User: How can a nanobody grip a site where greasy side chains lie among exposed backbone and charged groups? The target is a histidine triad (HIT) protein from Pseudomonadota.

Target: MFQLHERLAADTHKLGESRLCDVLLMNDNTWPWVILVPRVSGIREIYELPNEQQQRLLFESSALSEGMMELFGGDKMNVAALGNMVPQLHLHHIVRYQGDPAWPGPVWGKQPPVPYTEEQQASVKAKLQPLLEQLA

Starting nanobody: QVQLVESGGGLVQAGGSLRLSCAASGSSISDKLMGWYRQAPGKQRELVAAIMPFGGLNYADSVKGRFTISRDNAKNTVYLQMNSLKPGDTAVYYCNLKVPRRGRSVSYWGQGTQVTVSS

Predicted starting complex, target first:
């Protein structure tokens, strides 16, 4: 039975579900940062998914990336799976800006996360909602 | 047409305060990257403070604890409150707005406002 890893649940706000994934907002208001977690029990790596689901994951990741860039602009999309602390497969999608606090390096380890306020969270959820509907 | 107009610069003694304003027209500033940059004579333009699209803040180390960036979406204006000013803060201050366009960002800049801090 699929269960979201407790650290992912603790560090994020759930935005909704795509056909394949839980769609999570990283609770750090420094970057537009959305995580896809395939709802498949016991999966740690992309190659462990059946081929059809690997293709679906790529589709959802690409569509999310394109939609986030249309909504927020940015200089680059960073897409990564970093599973050393949280082995459950999860795929980060982060809009990067020249002038963001970590540019040009990765966002990890640069600064403590800054949680969304309730107002900020409501605003970003509303902005992302139409994109999530496209992924269902 | 996007335009940014800075105001609030001037001459101030060390230890004093100034508040810069940047009024935007032709684009909403809501959920967009806005920042203040400064350039002293003979130096490269450097980031001073930025508001990320979702509200996260970024400050240059040299101004942390002394400067505060904020915005008022209803007035379409971003502010830089500058406290405990030092002679090293002397520069032309520029407002920047990054606007999403076809999956990229387009930067708009104001004309700049001079801040001079006397010792």
């Amino acid at each position: 039975m699929f269960q979201l890893h407790e650290r992912l649940a603790a560090d994020t706000h759930k935005l909704g579900e795509s056909r394949l994934c839980d769609v999570l907002l990283m609770n750090d208001n420094t970057w537009p940062w959305v995580i896809l977690v395939p709802r498949v029990s016991g999966i740690r790596e992309i190659y462990e998914l059946p081929n059809e689901q690997q293709q679906r994951l790529l589709f959802e990741s690409s569509a999310l990336s394109e939609g986030m860039m249309e909504l927020f602009g940015g200089d680059k999309m960073n897409v990564a799976a970093l599973g050393n602390m949280v082995p459950q497969l999860h795929l980060h999608h982060i809009v990067r800006y020249q002038g963001d606090p970590a540019w040009p390096g990765p966002v990890w380890g640069k600064q403590p996360p800054v949680p969304y306020t309730e107002e900020q969270q409501a605003s970003v959820k509303a902005k992302l909602q139409p994109l999530l509907e496209q992924l269902a | 047409q996007v335009q940014l107009v800075e105001s609030g610069g001037g001459l101030v003694q060390a230890g004093g305060s100034l508040r810069l304003s940047c009024a935007a027209s032709g684009s909403s500033i809501s959920d967009k990257l806005m920042g203040w940059y400064r350039q002293a004579p003979g130096k490269q333009r450097e980031l001073v403070a930025a508001i990320m699209p979702f509200g996260g803040l970024n400050y240059a180390d040299s101004v942390k604890g002394r400067f505060t960036i904020s915005r008022d979406n209803a007035k379409n204006t971003v502010y830089l409150q500058m406290n405990s000013l030092k002679p090293g803060d002397t520069a032309v201050y520029y407002c920047n707005l990054k606007v999403p366009r076809r999956g990229r960002s387009v930067s708009y800049w104001g004309q700049g406002t001079q801040v001079t801090v006397s010792s």

Reply: It must cover nonpolar surface without stranding polar groups away from water. Every structure and outcome here is a computed prediction, with no assay behind it. Numbering is sequential along each chain, and swaps always refer to the binder.

User: Met52 in CDR2 rests against target Thr30 and Asp100. What does M52D do?

Reply: The predicted effect is strongly negative, so the starting sequence remains the working design. No reliable binding pose emerges. A carboxylate here probably repels the target's Asp100 and sacrifices nonpolar packing.

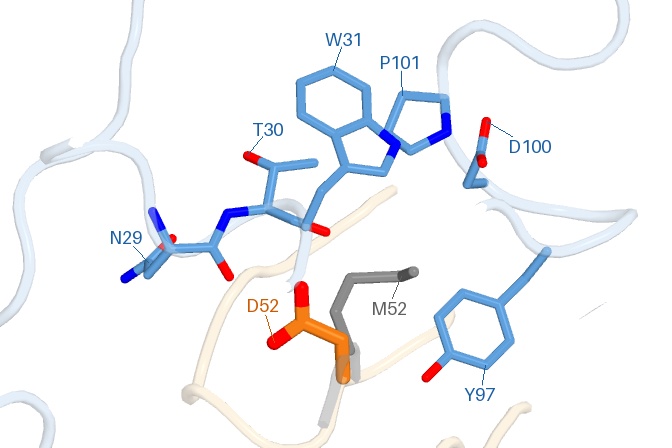
M52D is overlaid on the earlier pose near target Thr30 and Asp100, with the old side chain gray, the new orange and target residues blue. Each close-up shows one of several predicted models, with close polar atoms joined by dashes; the discussion ignores those that don't recur across predictions.

User: Phe54 in CDR2 fills a pocket of target Asn29, Pro32, Phe72, Tyr116 and Val124. And F54M?

Reply: That is computed to be favorable and is carried forward. Methionine touches the same residues, though binder Asp31 stops packing on target Lys127. A nonaromatic chain may fit more comfortably than a rigid ring.

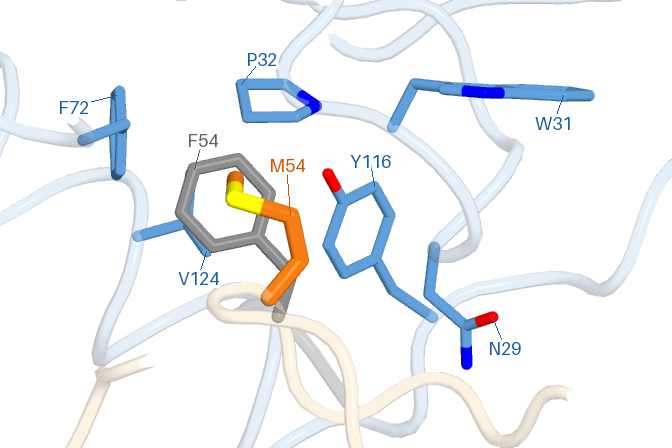
F54M is shown among target Pro32, Phe72, Tyr116 and Val124.

User: Neighboring Pro53 leans on target Tyr97. What about P53G?

Reply: The predicted effect is negative, and proline stays. Glycine makes no lasting contact, and probably loosens the loop too.

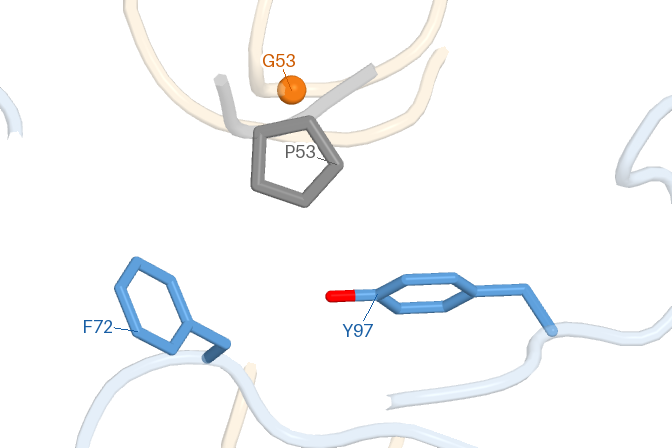
P53G is shown beside target Phe72 and Tyr97.

User: Asn58 in CDR2 hydrogen-bonds to target Gly99's backbone and touches Pro101. How does N58I fare?

Reply: It is computed to be neutral and is not kept. Isoleucine still touches Pro101 but loses the hydrogen bond, and binder Ser105 loses its bond to target Gly74. Nonpolar packing may compensate.

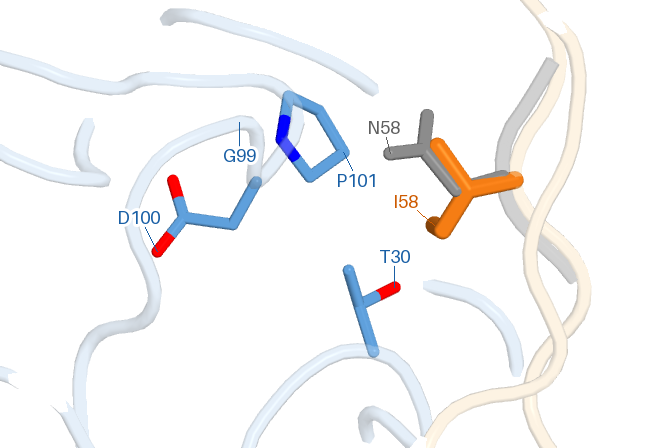
N58I is shown near target Gly99 and Pro101.

User: In CDR3, Pro100 lies against target Leu71, Phe72 and Gly73. What happens with P100H?

Reply: The swap is computed to be unfavorable, so it is dropped. Histidine touches Glu70 and Gly73, leaving Leu71 and Phe72. Proline's compact ring likely suits that nonpolar patch better.

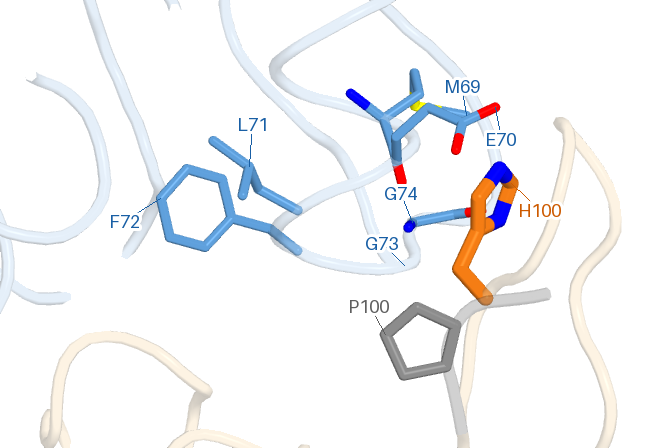
P100H is shown along target Glu70 to Gly73.

User: Met54 occupies the pocket between target Asn29, Pro32, Phe72, Tyr116 and Val124. And M54Y?

Reply: Methionine stays, as the predicted effect is negative. Tyr54 gains a backbone hydrogen bond to target Gln120 but loses Asn29 and Pro32, suggesting that it is too bulky to settle in.

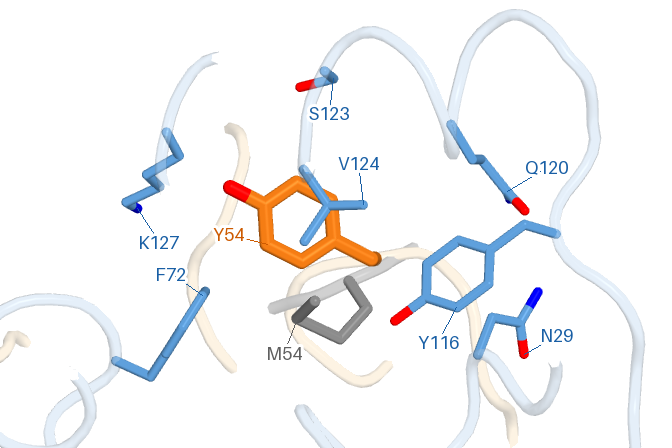
M54Y is shown near target Phe72, Tyr116, Gln120 and Val124.

User: Gly55 in CDR2 only grazes target Asn29 and Gln120. What about G55Q?

Reply: This design is computed to be unfavorable and is set aside. Glutamine packs on Gln120, while binder Ser105 loses its bond to target Gly74. The turn may need glycine's backbone freedom.

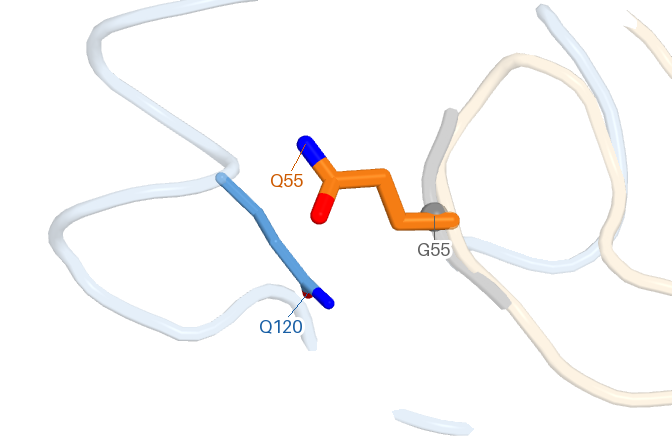
G55Q is shown beside target Gln120.

User: Consider L33I, M34V, M54F and R102G together. Leu33 in CDR1 touches target Tyr97, Met34 has no steady contact, Met54 fills the pocket, and Arg102 in CDR3 brushes target Glu70.

Reply: Their predicted effect is negative, and none is kept. The old contacts largely persist, Phe54 adds a backbone bond to target Gln120, and binder Asp31 regains packing on target Lys127. Restoring phenylalanine may cost something, but the swaps cannot be separated.

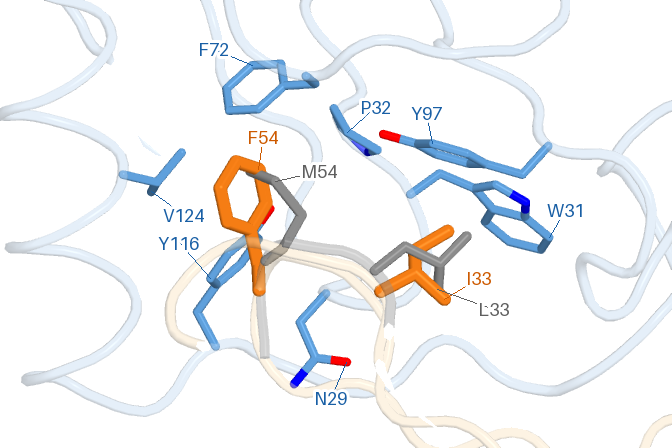
M54F and L33I are shown with target Pro32, Phe72, Tyr97 and Tyr116.

User: What about L33Y alone, given leucine's contact with target Tyr97?

Reply: The predicted effect is positive, and Tyr33 joins the working design. It reaches both Tyr97 and Gly99, while binder Ser105 now packs on target Gly73. The broader ring probably covers more of the target's loop.

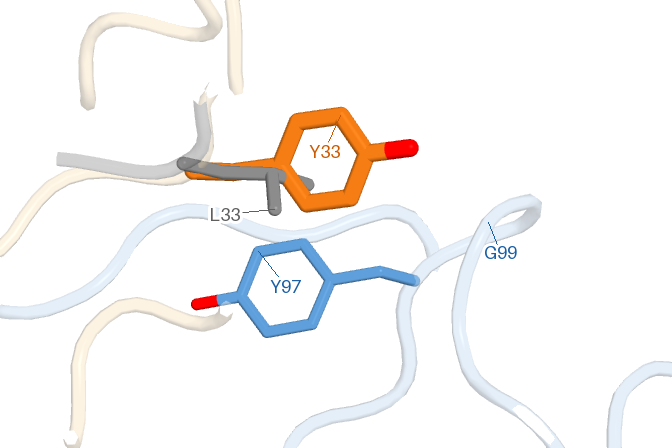
L33Y is shown with target Tyr97 and Gly99.

User: Ser105 in CDR3 now sits against target Gly73. What does S105H do?

Reply: It is computed to be favorable and is retained. Histidine lies on Gly73 and Gly74 and hydrogen-bonds to target Asp75, although binder Lys98 loses its salt bridge there. Glycines leave backbone exposed, which plausibly suits a flat, polar ring.

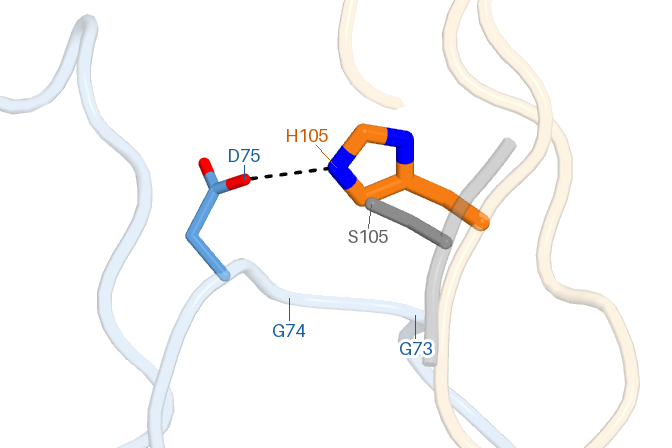
S105H is shown with target Gly73, Gly74 and Asp75.

User: Take D31N, L57I, P100L and G103R. Asp31 in CDR1 grazes target Lys127, Leu57 makes no stable contact, Pro100 covers target Leu71 to Gly73, and Gly103's backbone bonds to target Glu70.

Reply: The combination is computed to be strongly unfavorable and is discarded. Asn31 packs on Lys127, Arg103 pairs with target Glu66, and binder Lys98 regains its salt bridge. However, Leu100 moves to target Met69 and Glu70, and the backbone bond disappears. CDR3 may be displaced, though no single swap can be blamed.

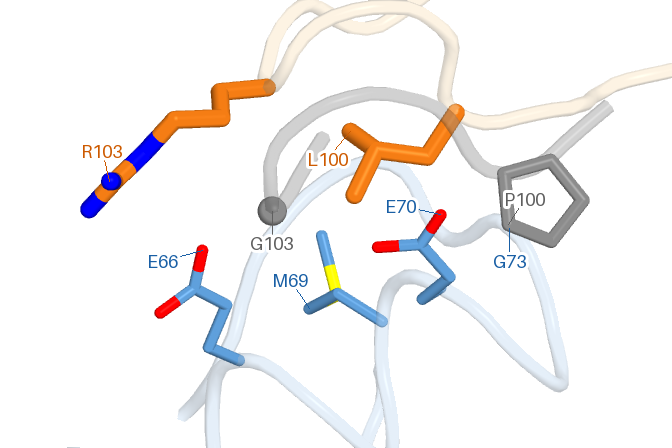
P100L and G103R are shown near target Glu66, Met69 and Glu70, with the old binder overlaid on the new pose.

User: And A50L, G56R, P100F and G103N? Ala50 brushes target Gly99, Gly56 bonds backbone to backbone with target Asn29, and Pro100 and Gly103 hold the stretch from target Glu70 to Gly73.

Reply: The predicted effect is large and negative, leaving the working design unchanged. Leu50 meets target Gly99, Arg56 meets Thr30 and Val114, and Phe100 shifts to Met69 and Glu70. Both glycines' backbone bonds vanish. Added bulk probably unseats the loops, with individual contributions unknown.

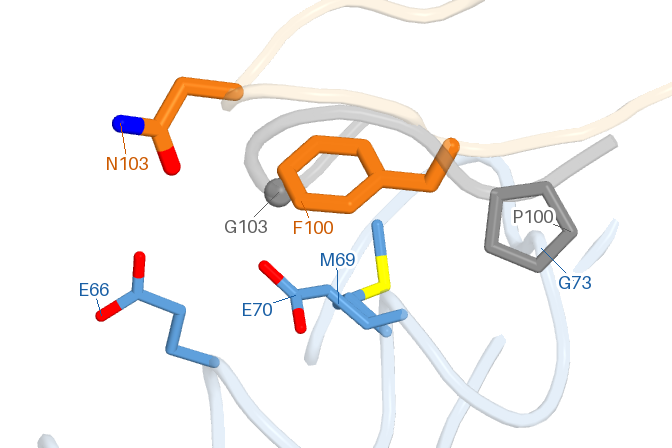
P100F and G103N are shown near target Glu66, Met69 and Glu70, with the old binder overlaid on the new pose.

User: Met54 now also touches target Trp31 in its pocket. How about M54L?

Reply: The predicted effect is neutral, so methionine remains. Leucine keeps Pro32, Phe72, Tyr116 and Val124 but loses Asn29 and Trp31, while binder Asp31 packs on target Lys127. Another aliphatic chain apparently serves about as well.

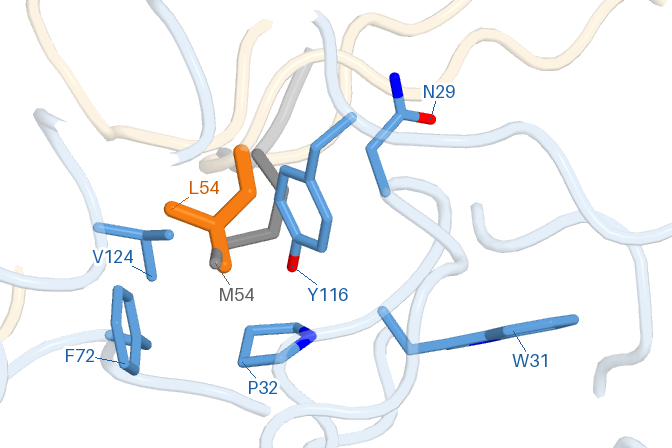
M54L is shown among target Pro32, Phe72, Tyr116 and Val124.

User: What of Y33I, M54V, G55S and P100L? Tyr33 covers target Tyr97 and Gly99, Met54 fills the pocket, Gly55 skims target Asn29 and Gln120, and Pro100 rests on target Leu71 to Gly73.

Reply: Together they are computed to be highly unfavorable, and none carries forward. Ser55 bonds to Asn29's backbone, but Ile33 keeps only Tyr97, Val54 only Phe72, and Leu100 only Gly73. Packing thins across all three loops, which likely explains the result without singling out a swap.

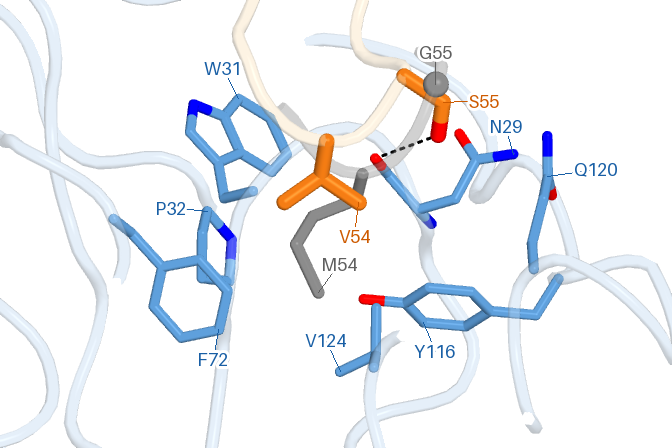
M54V and G55S are shown near target Asn29, Phe72 and Gln120.

User: Suppose M54V comes with R101Y, R102G and S107D. Met54 is in the pocket; in CDR3, Arg102 grazes target Glu70, while Arg101 and Ser107 have no persistent contact.

Reply: The predicted effect is positive, and this becomes the working design. Val54 keeps all of methionine's contacts, so its earlier poor packing probably depended on the accompanying swaps. The CDR3 replacements gain no contacts. Binder His105 now bonds to target Gly73's backbone and packs on Asp75 instead of bonding to it. These changes do not clearly explain the gain or credit any one swap.

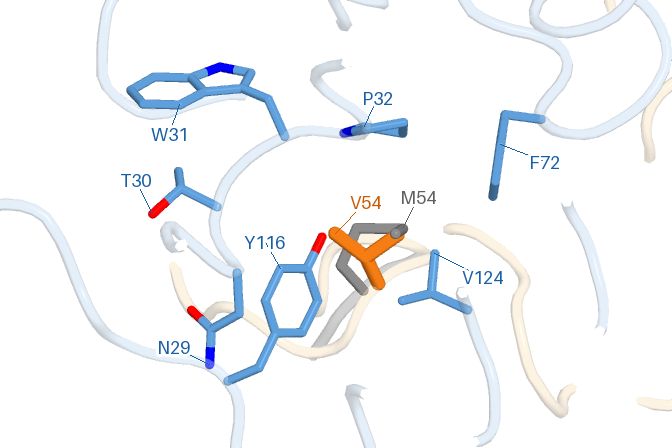
M54V is shown among target Trp31, Pro32, Phe72, Tyr116 and Val124.

User: Arg104 in CDR3 lightly touches target Met69, Gly73 and Gly74. What does R104K do?

Reply: It is computed to be neutral, and arginine stays. Lysine is equally peripheral, probably too loosely engaged to matter, though binder Asp31 gains a hydrogen bond to target Ser123.

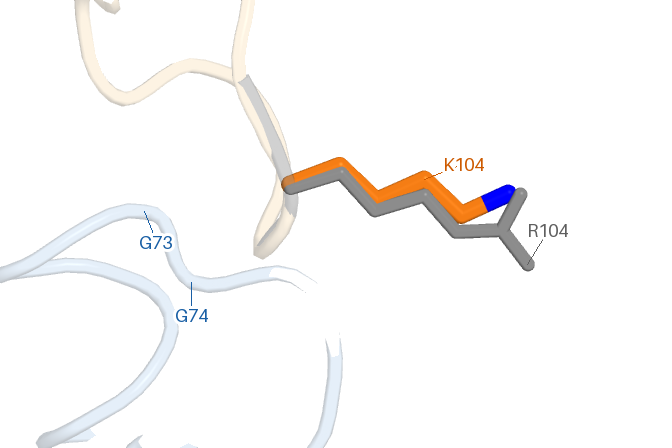
R104K is shown near target Gly73 and Gly74.

User: And R104N, at that same glancing contact?

Reply: The predicted effect is negligible, so it is not adopted. Asparagine skims the same residues, suggesting that charge matters little here.

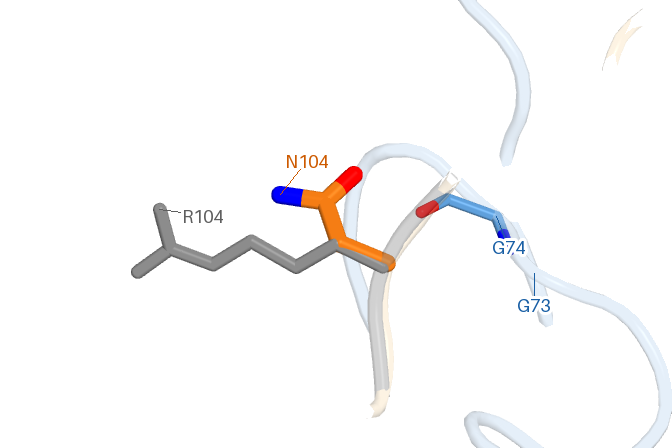
R104N is shown near target Gly73 and Gly74.

User: Which design is best overall?

Reply: The one carrying L33Y, F54V, R101Y, R102G, S105H and S107D. It is predicted to bind far better than the start, with a confidently modelled interface.

Final nanobody: QVQLVESGGGLVQAGGSLRLSCAASGSSISDKYMGWYRQAPGKQRELVAAIMPVGGLNYADSVKGRFTISRDNAKNTVYLQMNSLKPGDTAVYYCNLKVPYGGRHVDYWGQGTQVTVSS

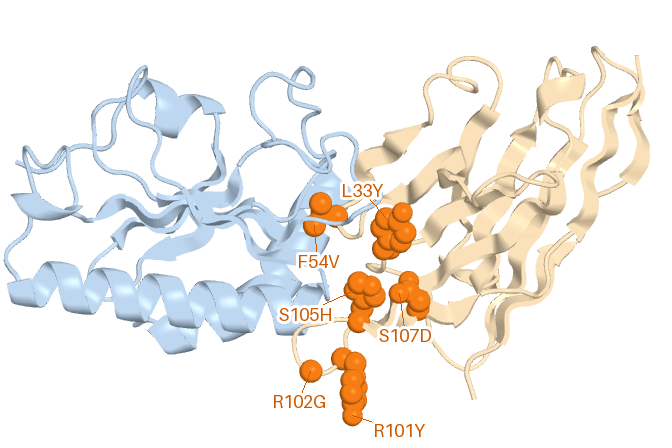
The whole final complex shows the target in pale blue and the binder in pale orange, with side chains that differ from the start as orange spheres.

User: What does this target want from a binder?

Reply: The predictions favor an aliphatic side chain at binder position 54, in the pocket around target Pro32, Phe72, Tyr116 and Val124. They favor Tyr33 and Pro53 against target Tyr97, nonpolar Met52 beside target Thr30 and Asp100, compact Pro100 on target Leu71 to Gly73, and His105's polar ring by target Gly73 and Asp75.

Glycine at 55 is preferred over glutamine. Gly56 and Gly103 make backbone bonds that look worth preserving, though they were changed only in combinations. Positions 58 and 104 tolerate the alternatives tried. The predictions argue against an acid at 52, aromatic rings at 54, and losing either Pro53 or Pro100.